# Mutating a nanobody against a PqqD family protein

The target was a PqqD family protein from unclassified Theionarchaea.

Target sequence: MNVSDTDVFKALTELIVMSEEEDGIYLYNFNTGREYTTNNTGKEILELCGDKTVREIAEIMAERHEGDFDFVLQDVKNFFEMVLEAGFVEKGDTE

Starting nanobody, numbered sequentially along the chain: DVQLVESGGGLVQAGGSLRLSCAASGFFLSDYNMYWGRQAPGKGREWVSGIYSNTGSTAYASSVKGRFTISRDNAKNTLYLQMNNLKPEDTALYYCVKADGLPALGPDEDDAFEYWGQGTQVTVSS

Co-folded model of the target and the binder:
């Protein structure tokens, strides 16, 4: 587990494809050949990253979806752990 | 075929304990994020706990943290929810959910790749 509340992530837009499919949102990394399917809230998280911390994203998502913040925070962290390991995001600079 | 069968619900007095089970078939539990949700009479559904396939980490709603424990037994392909110090507000239909892919904020019924159990009733009397 390498994701903290204060991390900021950037999508690796030059290396990945994201497309809406019938059974979810498809992610593919051209360098690694890894592929995953995520849901609409996973797409939201990716759209929110770049300039927000993990905690800030969880706050926004909990408000939008009327979710329990503690649960939402852990889901957001798990999502970033998976997409980081799979090469769809990288940790960004705090500046 | 994917199948999830919950059991272990029942009537229990406040302060008591129950252990819910979710027997899975058609897939290996360890390969997927798994969740427990609940729905109380006249209320919306809420997520209670999750266990993540990539790390084995667990998540809990603030209302149950410290009282409920999610776990899995991969040899039996069974998910568990140990519920301690039960309160009347824990009364609900409890169900387990298998998430395909990388869901965020837990699965919801609009996702075509989610599988839902039928649920087991937990009733906590004062």
């Amino acid at each position: 587990m390498n994701v903290s509340d204060t991390d900021v992530f950037k999508a690796l837009t030059e290396l990945i494809v994201m497309s809406e499919e019938e059974d979810g949102i498809y992610l593919y990394n051209f360098n690694t050949g890894r592929e995953y399917t995520t849901n609409n809230t996973g797409k939201e998280i990716l759209e929110l990253c770049g300039d927000k911390t993990v905690r800030e994203i969880a706050e926004i998502m909990a408000e939008r979806h009327e979710g329990d913040f503690d649960f939402v925070l852990q889901d957001v962290k798990n999502f970033f752990e998976m997409v980081l390991e799979a090469g769809f995001v990288e940790k960004g600079d705090t500046e | 075929d994917v199948q999830l069968v919950e059991s272990g619900g029942g009537l229990v007095q406040a302060g008591g304990s129950l252990r819910l089970s979710c027997a899975a078939s058609g897939f290996f539990l360890s390969d997927y994020n798994m969740y427990w949700g609940r729905q109380a009479p006249g209320k919306g559904r809420e997520w209670v706990s999750g266990i993540y396939s990539n790390t084995g980490s667990t998540a809990y709603a603030s209302s149950v943290k410290g009282r409920f424990t999610i776990s899995r037994d991969n040899a039996k392909n069974t998910l568990y929810l140990q519920m301690n110090n039960l309160k009347p507000e824990d009364t609900a239909l409890y169900y387990c959910v298998k998430a395909d892919g990388l869901p965020a904020l837990g699965p919801d019924e609009d996702d075509a790749f989610e599988y839902w159990g039928q649920g087991t009733q937990v009733t906590v009397s004062s």

All structures and binding outcomes here came from computational predictions, and none was measured.

## Trial 1

Tryptophan in place of the binder's Tyr52, with phenylalanine in place of Pro103, ranked far worse than the starting design, which remained the incumbent. In CDR2, Tyr52 had rested against target Gln74, Asp75 and Asn78 and hydrogen-bonded to Asp75, while Pro103 in CDR3 had only grazed the target. The variant could not be placed reliably. The larger rings may have fitted poorly, but neither could be blamed alone.

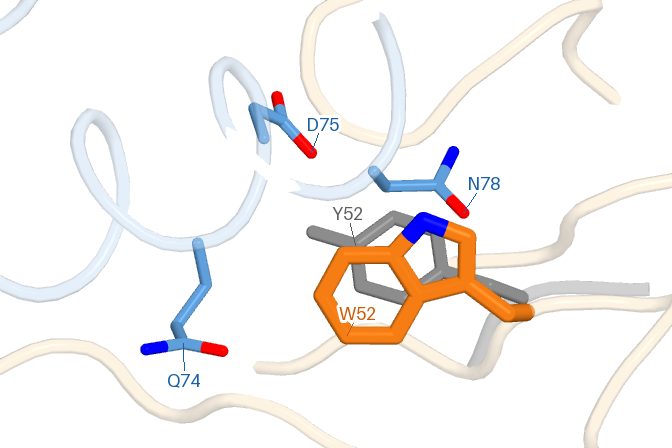
Tryptophan in place of Tyr52, overlaid on the earlier pose, with the old side chain gray, the new one orange and target Gln74, Asp75 and Asn78 blue. Throughout, dashed lines are the polar contacts of just the one model drawn; only those that persist from model to model count as bonds in the text.

## Trial 2

Tyrosine in place of Glu114 in CDR3 was predicted to be helpful and was carried forward. The glutamate had made no consistent contact, and the tyrosine only brushed target Asn39. Removing a negative charge may have suited this acidic target, but so light a contact explained little.

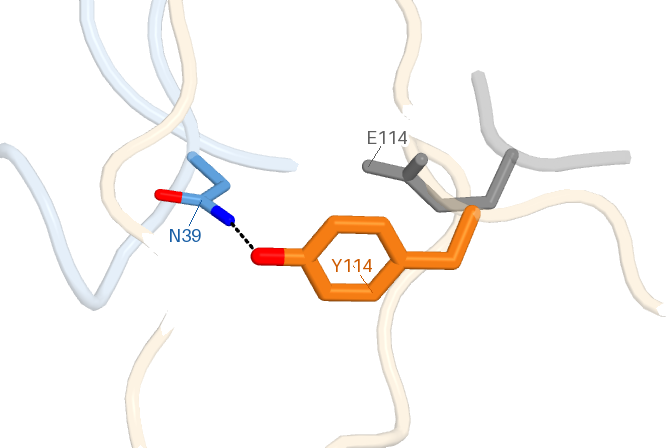
Tyrosine in place of Glu114, with target Asn39.

## Trial 3

Tyrosine in place of Asp108 in CDR3 was predicted to be harmless but no better, and was not kept. Unlike the aspartate, the ring settled against target His65 and Gly67, and the backbone of binder Leu105 gained hydrogen bonds to target Asn39 and Thr41. Lost packing, of binder Tyr52 against target Asp75 and binder Ala61 against target Asp68, may have offset these gains.

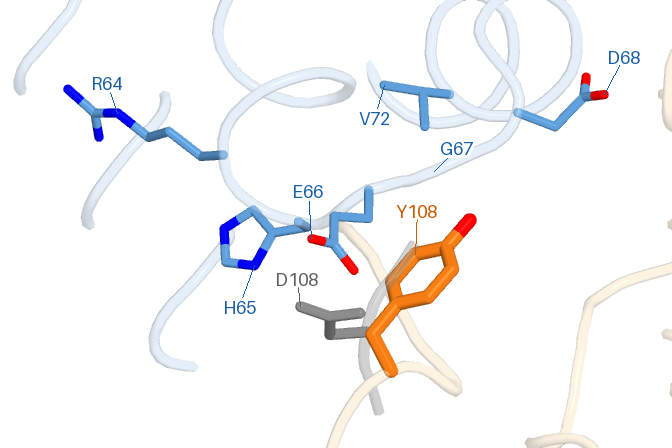
Tyrosine in place of Asp108, with target residues including His65, Gly67 and Asp68.

## Trial 4

Asparagine in place of Tyr35 in CDR1 was strongly disfavored by the calculation. The tyrosine had lain against target Phe71 and hydrogen-bonded to Asp75 on the same helix, whereas the variant had no dependable pose. A short polar amide probably could not replace the packing between aromatic rings.

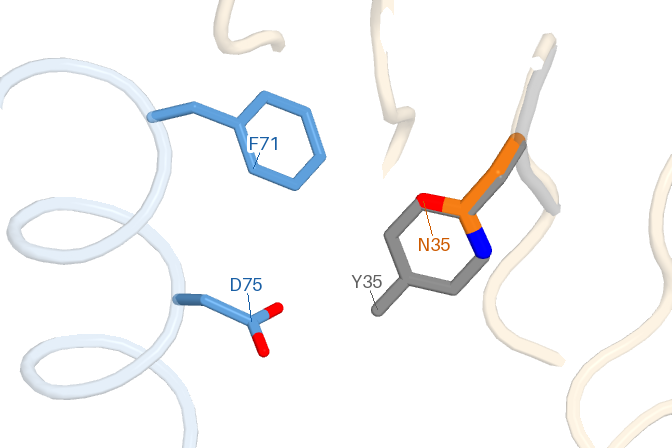
Asparagine in place of Tyr35, overlaid on the earlier pose, with target Phe71 and Asp75.

## Trial 5

With phenylalanine in place of Tyr52 and aspartate in place of Pro103, the binder ranked worse. Phe52 preserved the ring's packing but, lacking a hydroxyl, lost the hydrogen bonds to target Asp75. Asp103 gained a backbone hydrogen bond to target Thr38, yet put a charge where proline had skimmed target Phe79. Either mutation could have been responsible.

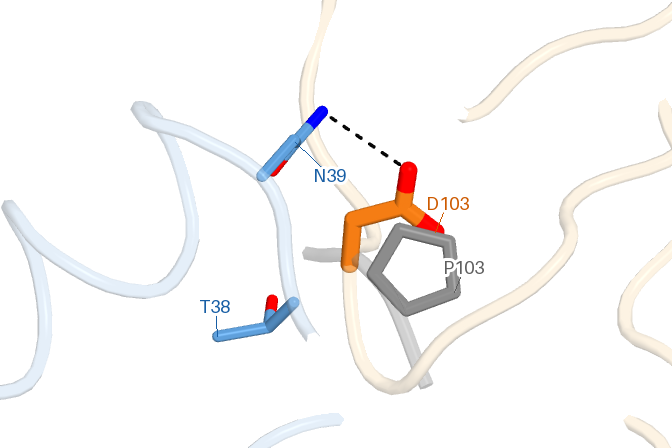
Aspartate in place of Pro103, with target Thr38 and Asn39.

## Trial 6

Phenylalanine in place of Leu102 and leucine in place of Tyr114, both in CDR3, ranked about level with the incumbent, which stayed. Leu102 had packed against target Met82 and made a backbone hydrogen bond to target Thr38; Phe102 only grazed target Thr37, Thr38 and Asn39. Leu114 made no lasting contact. A new hydrogen bond from binder Asn33 to target Asn78 may have compensated.

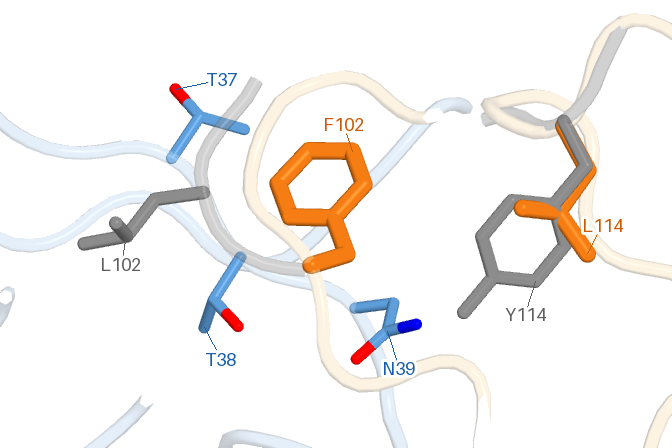
Phenylalanine in place of Leu102 and leucine in place of Tyr114, with the old binder overlaid on the new pose beside target Thr37, Thr38 and Asn39.

## Trial 7

Isoleucine in place of Leu102, glycine in place of Ala104 and isoleucine in place of Leu105 were together predicted to stabilize the complex, giving a new incumbent. Where Leu105 had engaged target Asp75, Ile105 also reached target Thr41, Ile45, Met61, His65 and Val72. Gly104 replaced alanine's faint contacts with a backbone hydrogen bond to target Asp75, and Ile102 lay against target Thr38 and Asn39.

Glycine's flexibility may have let CDR3 seat a branched side chain in a largely hydrophobic patch between target helices, although no mutation was tested separately.

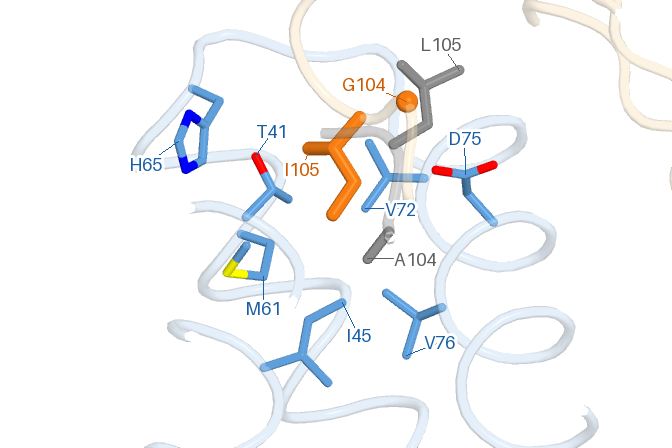
Isoleucine in place of Leu105 and glycine in place of Ala104, with target residues including Thr41, Ile45, Met61 and Asp75.

## Trial 8

The calculation strongly disfavored arginine in place of Tyr35 combined with phenylalanine in place of Ala59 in CDR2. Arg35 still met target Phe71 and formed a salt bridge with target Asp75, while Phe59 kept alanine's partners, target Phe71 and Gln74. Binder Ile105, however, lost its packing against that aspartate. Losing the tyrosine ring or crowding the helix may have outweighed the charge pairing.

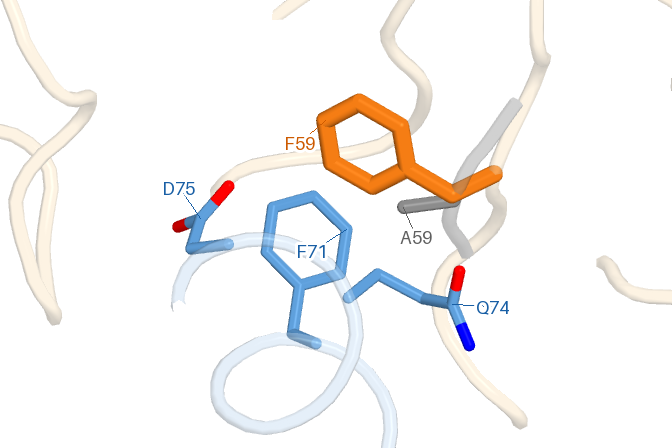
Phenylalanine in place of Ala59, with target Phe71, Gln74 and Asp75.

## Trial 9

A binder with tyrosine in place of Asn54, asparagine in place of Pro103 and histidine in place of Asp111 ranked far worse. In the incumbent, Pro103 now nestled against target Thr41, Gly42, Ile45 and Phe79; Asn103 made only glancing contacts. Tyr54 traded a hydrogen bond to target Asn78 for one to Glu85, and His111 lost the aspartate's bond to target Asn39. Lost proline packing was a plausible cause, though not isolated here.

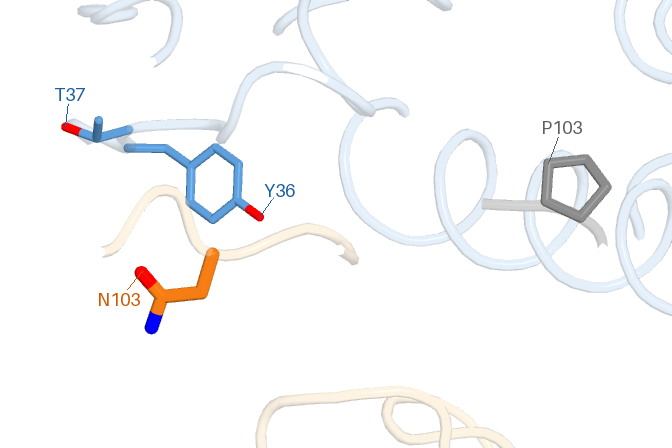
Asparagine in place of Pro103, with the old binder overlaid on the new pose beside target Tyr36 and Thr37.

## Trial 10

Glycine in place of Tyr52 was predicted to destabilize the complex greatly. The ring's packing and its hydrogen bonds to target Asp75 vanished, leaving a faint touch on target Asn78, which also lost its bonds to binder Asn33 and Asn54. A new bond from binder Thr55 to target Glu81 did not make up the difference, suggesting that the tyrosine anchored CDR2.

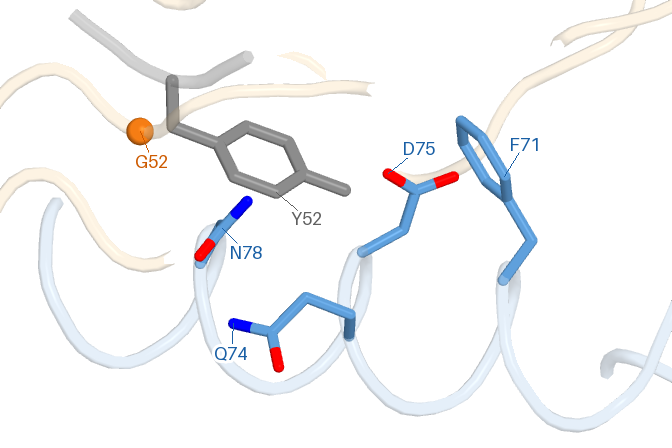
Glycine in place of Tyr52, with target Phe71, Gln74, Asp75 and Asn78.

## Trial 11

Methionine in place of Tyr35 ranked far worse than the incumbent. Without the tyrosine against target Phe71 and Asp75, no trustworthy pose emerged. Methionine is hydrophobic but flexible, so this position seemed to need more than a greasy side chain, perhaps a flat, rigid ring.

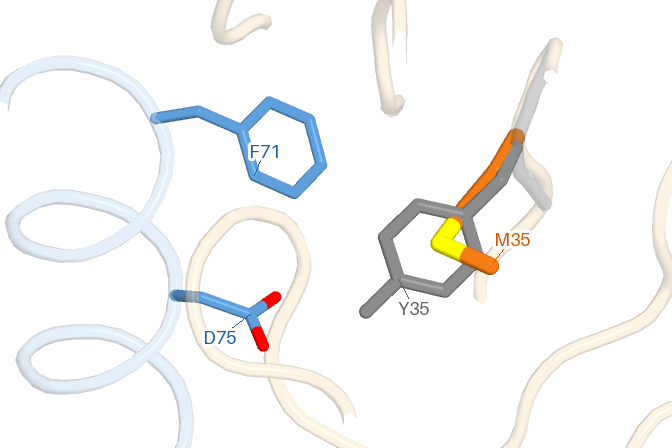
Methionine in place of Tyr35, overlaid on the earlier pose, with target Phe71 and Asp75.

## Trial 12

Tryptophan in place of Asp111 in CDR3 was predicted to be roughly neutral, so the incumbent stood. The aspartate's hydrogen bond to target Asn39 disappeared, and tryptophan found no stable partner. Binder Tyr35 also lost its bond to target Asp75, as did binder Asn33 and Asn54 to target Asn78. These polar contacts apparently contributed little.

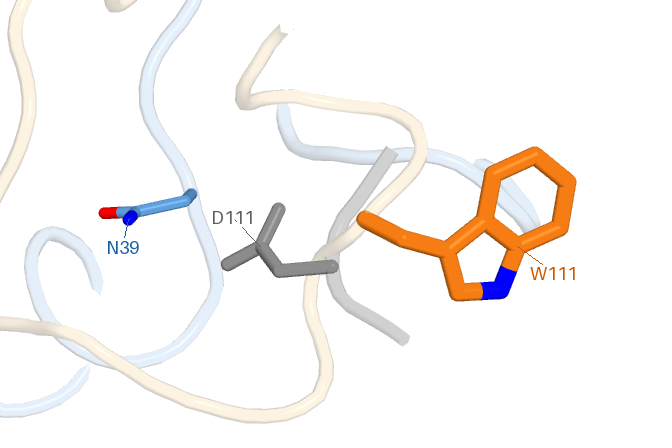
Tryptophan in place of Asp111, with target Asn39.

## Trial 13

Serine in place of Tyr35, paired with leucine in place of Pro103, was predicted to be very harmful. The binder's placement became uncertain. Serine removed the ring that had met target Phe71, and leucine removed proline's backbone constraint beside target Gly42 and Phe79; either loss might have sufficed.

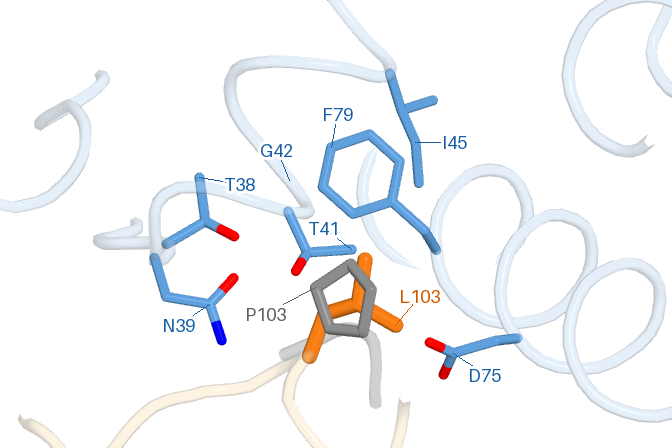
Leucine in place of Pro103, with target residues including Thr41, Gly42, Ile45 and Phe79.

## Trial 14

Arginine in place of Pro103 was strongly disfavored. The backbone hydrogen bond to target Asn39 and the packing against target Thr41, Gly42, Ile45 and Phe79 gave way to contact with target Met82. This mutation isolated the position, suggesting that a compact, rigid residue suited the mostly nonpolar site better than a long, charged one.

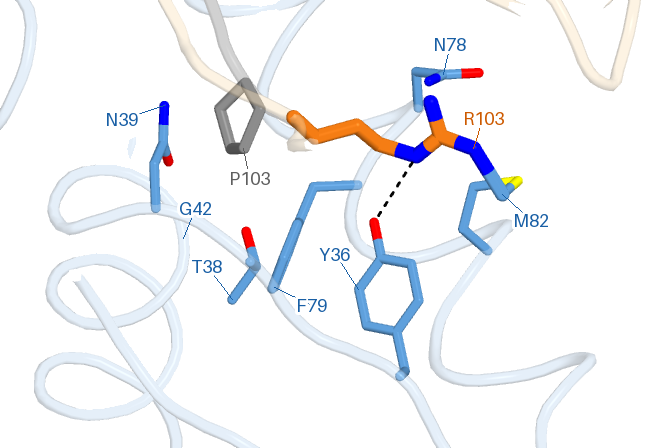
Arginine in place of Pro103, with target residues including Asn39, Gly42, Phe79 and Met82.

## Trial 15

Glutamate in place of Tyr35 and tyrosine in place of Gly50 in CDR2 together ranked far worse. Both original residues had touched target Phe71, the glycine only lightly, and the variant yielded no reliable pose. Glutamate may have repelled target Asp75, and the new ring may have lacked room.

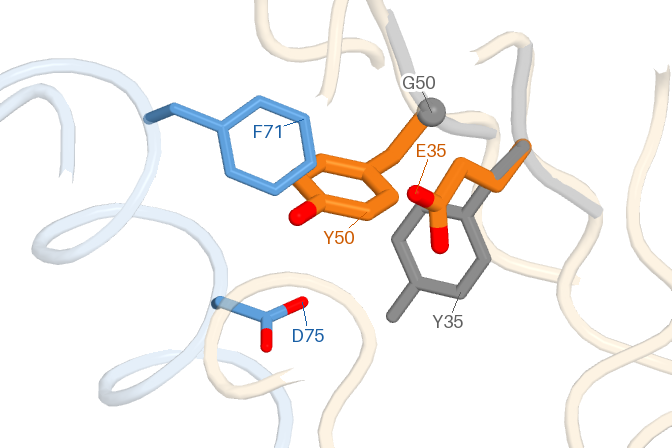
Glutamate in place of Tyr35 and tyrosine in place of Gly50, overlaid on the earlier pose, with target Phe71 and Asp75.

## Trial 16

Proline in place of Ala112 and threonine in place of Phe113, both in CDR3, were favored by the calculation and kept. Pro112 grazed target Asp23, as alanine had. Phe113 had packed against target Asp23, Thr37, Thr38 and Asn39, whereas Thr113 merely brushed Thr38 and Asn39. Hydrogen bonds from binder Asn33, Tyr35 and Asn54 were also lost. The contacts did not explain the gain, though proline may have stiffened the loop usefully.

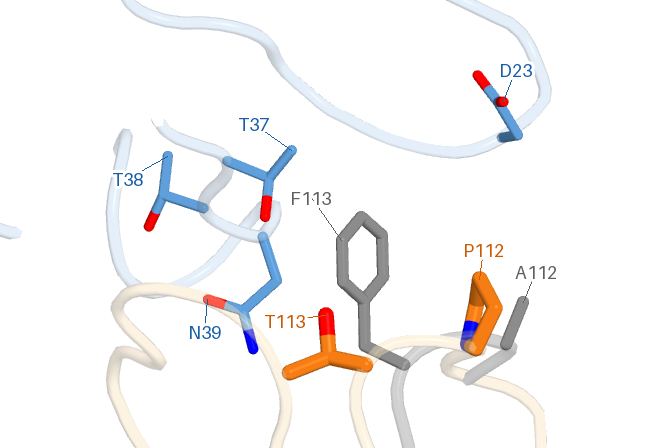
Threonine in place of Phe113 and proline in place of Ala112, with target Asp23, Thr37, Thr38 and Asn39.

## The final design and what the predictions favored

The best design came from trial 16 and carried Ile102, Gly104, Ile105, Pro112, Thr113 and Tyr114. It ranked far better than the start, with a confidently predicted interface.

Final sequence: DVQLVESGGGLVQAGGSLRLSCAASGFFLSDYNMYWGRQAPGKGREWVSGIYSNTGSTAYASSVKGRFTISRDNAKNTLYLQMNNLKPEDTALYYCVKADGIPGIGPDEDDPTYYWGQGTQVTVSS

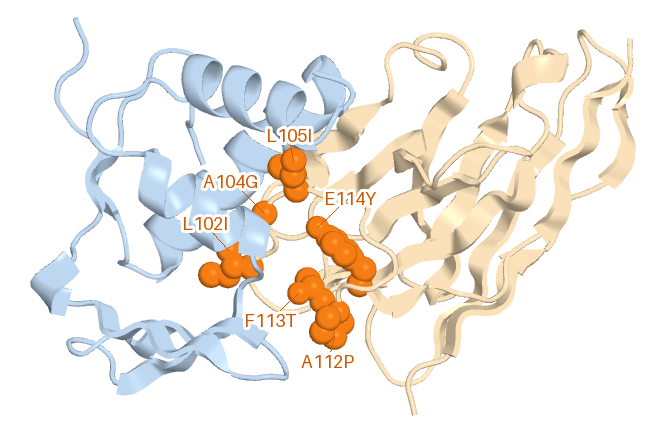
The final complex, with the target pale blue, the binder pale orange and side chains that differ from the start as orange spheres.

The predictions favored aromatic residues along the target helix bearing Phe71 and Asp75. Binder Tyr35 and Trp47, with the small Ala59, met target Phe71, while binder Tyr52 packed against target Gln74 and Asn78 and hydrogen-bonded to Asp75. In the framework, polar Ser62 bonded to target Asp68 and positive Lys65 paired with target Asp70, though no framework position was varied.

In CDR3, the calculation preferred branched hydrophobic residues flanking Pro103 and Gly104. In the final model, Ile102 lay against target Tyr36, Phe79, Met82 and Val83, and Ile105 against target Thr41, Met61, His65, Val72 and Asp75. The loop's backbone hydrogen-bonded to target Thr37, Thr38, Asn39 and Thr41.

The predictions argued against replacing binder Tyr35, Tyr52 or Pro103, since every variant that did so ranked worse, even when it gained a salt bridge or hydrogen bond. Large aromatic residues at binder positions 108 and 111 were tolerated but brought no predicted benefit.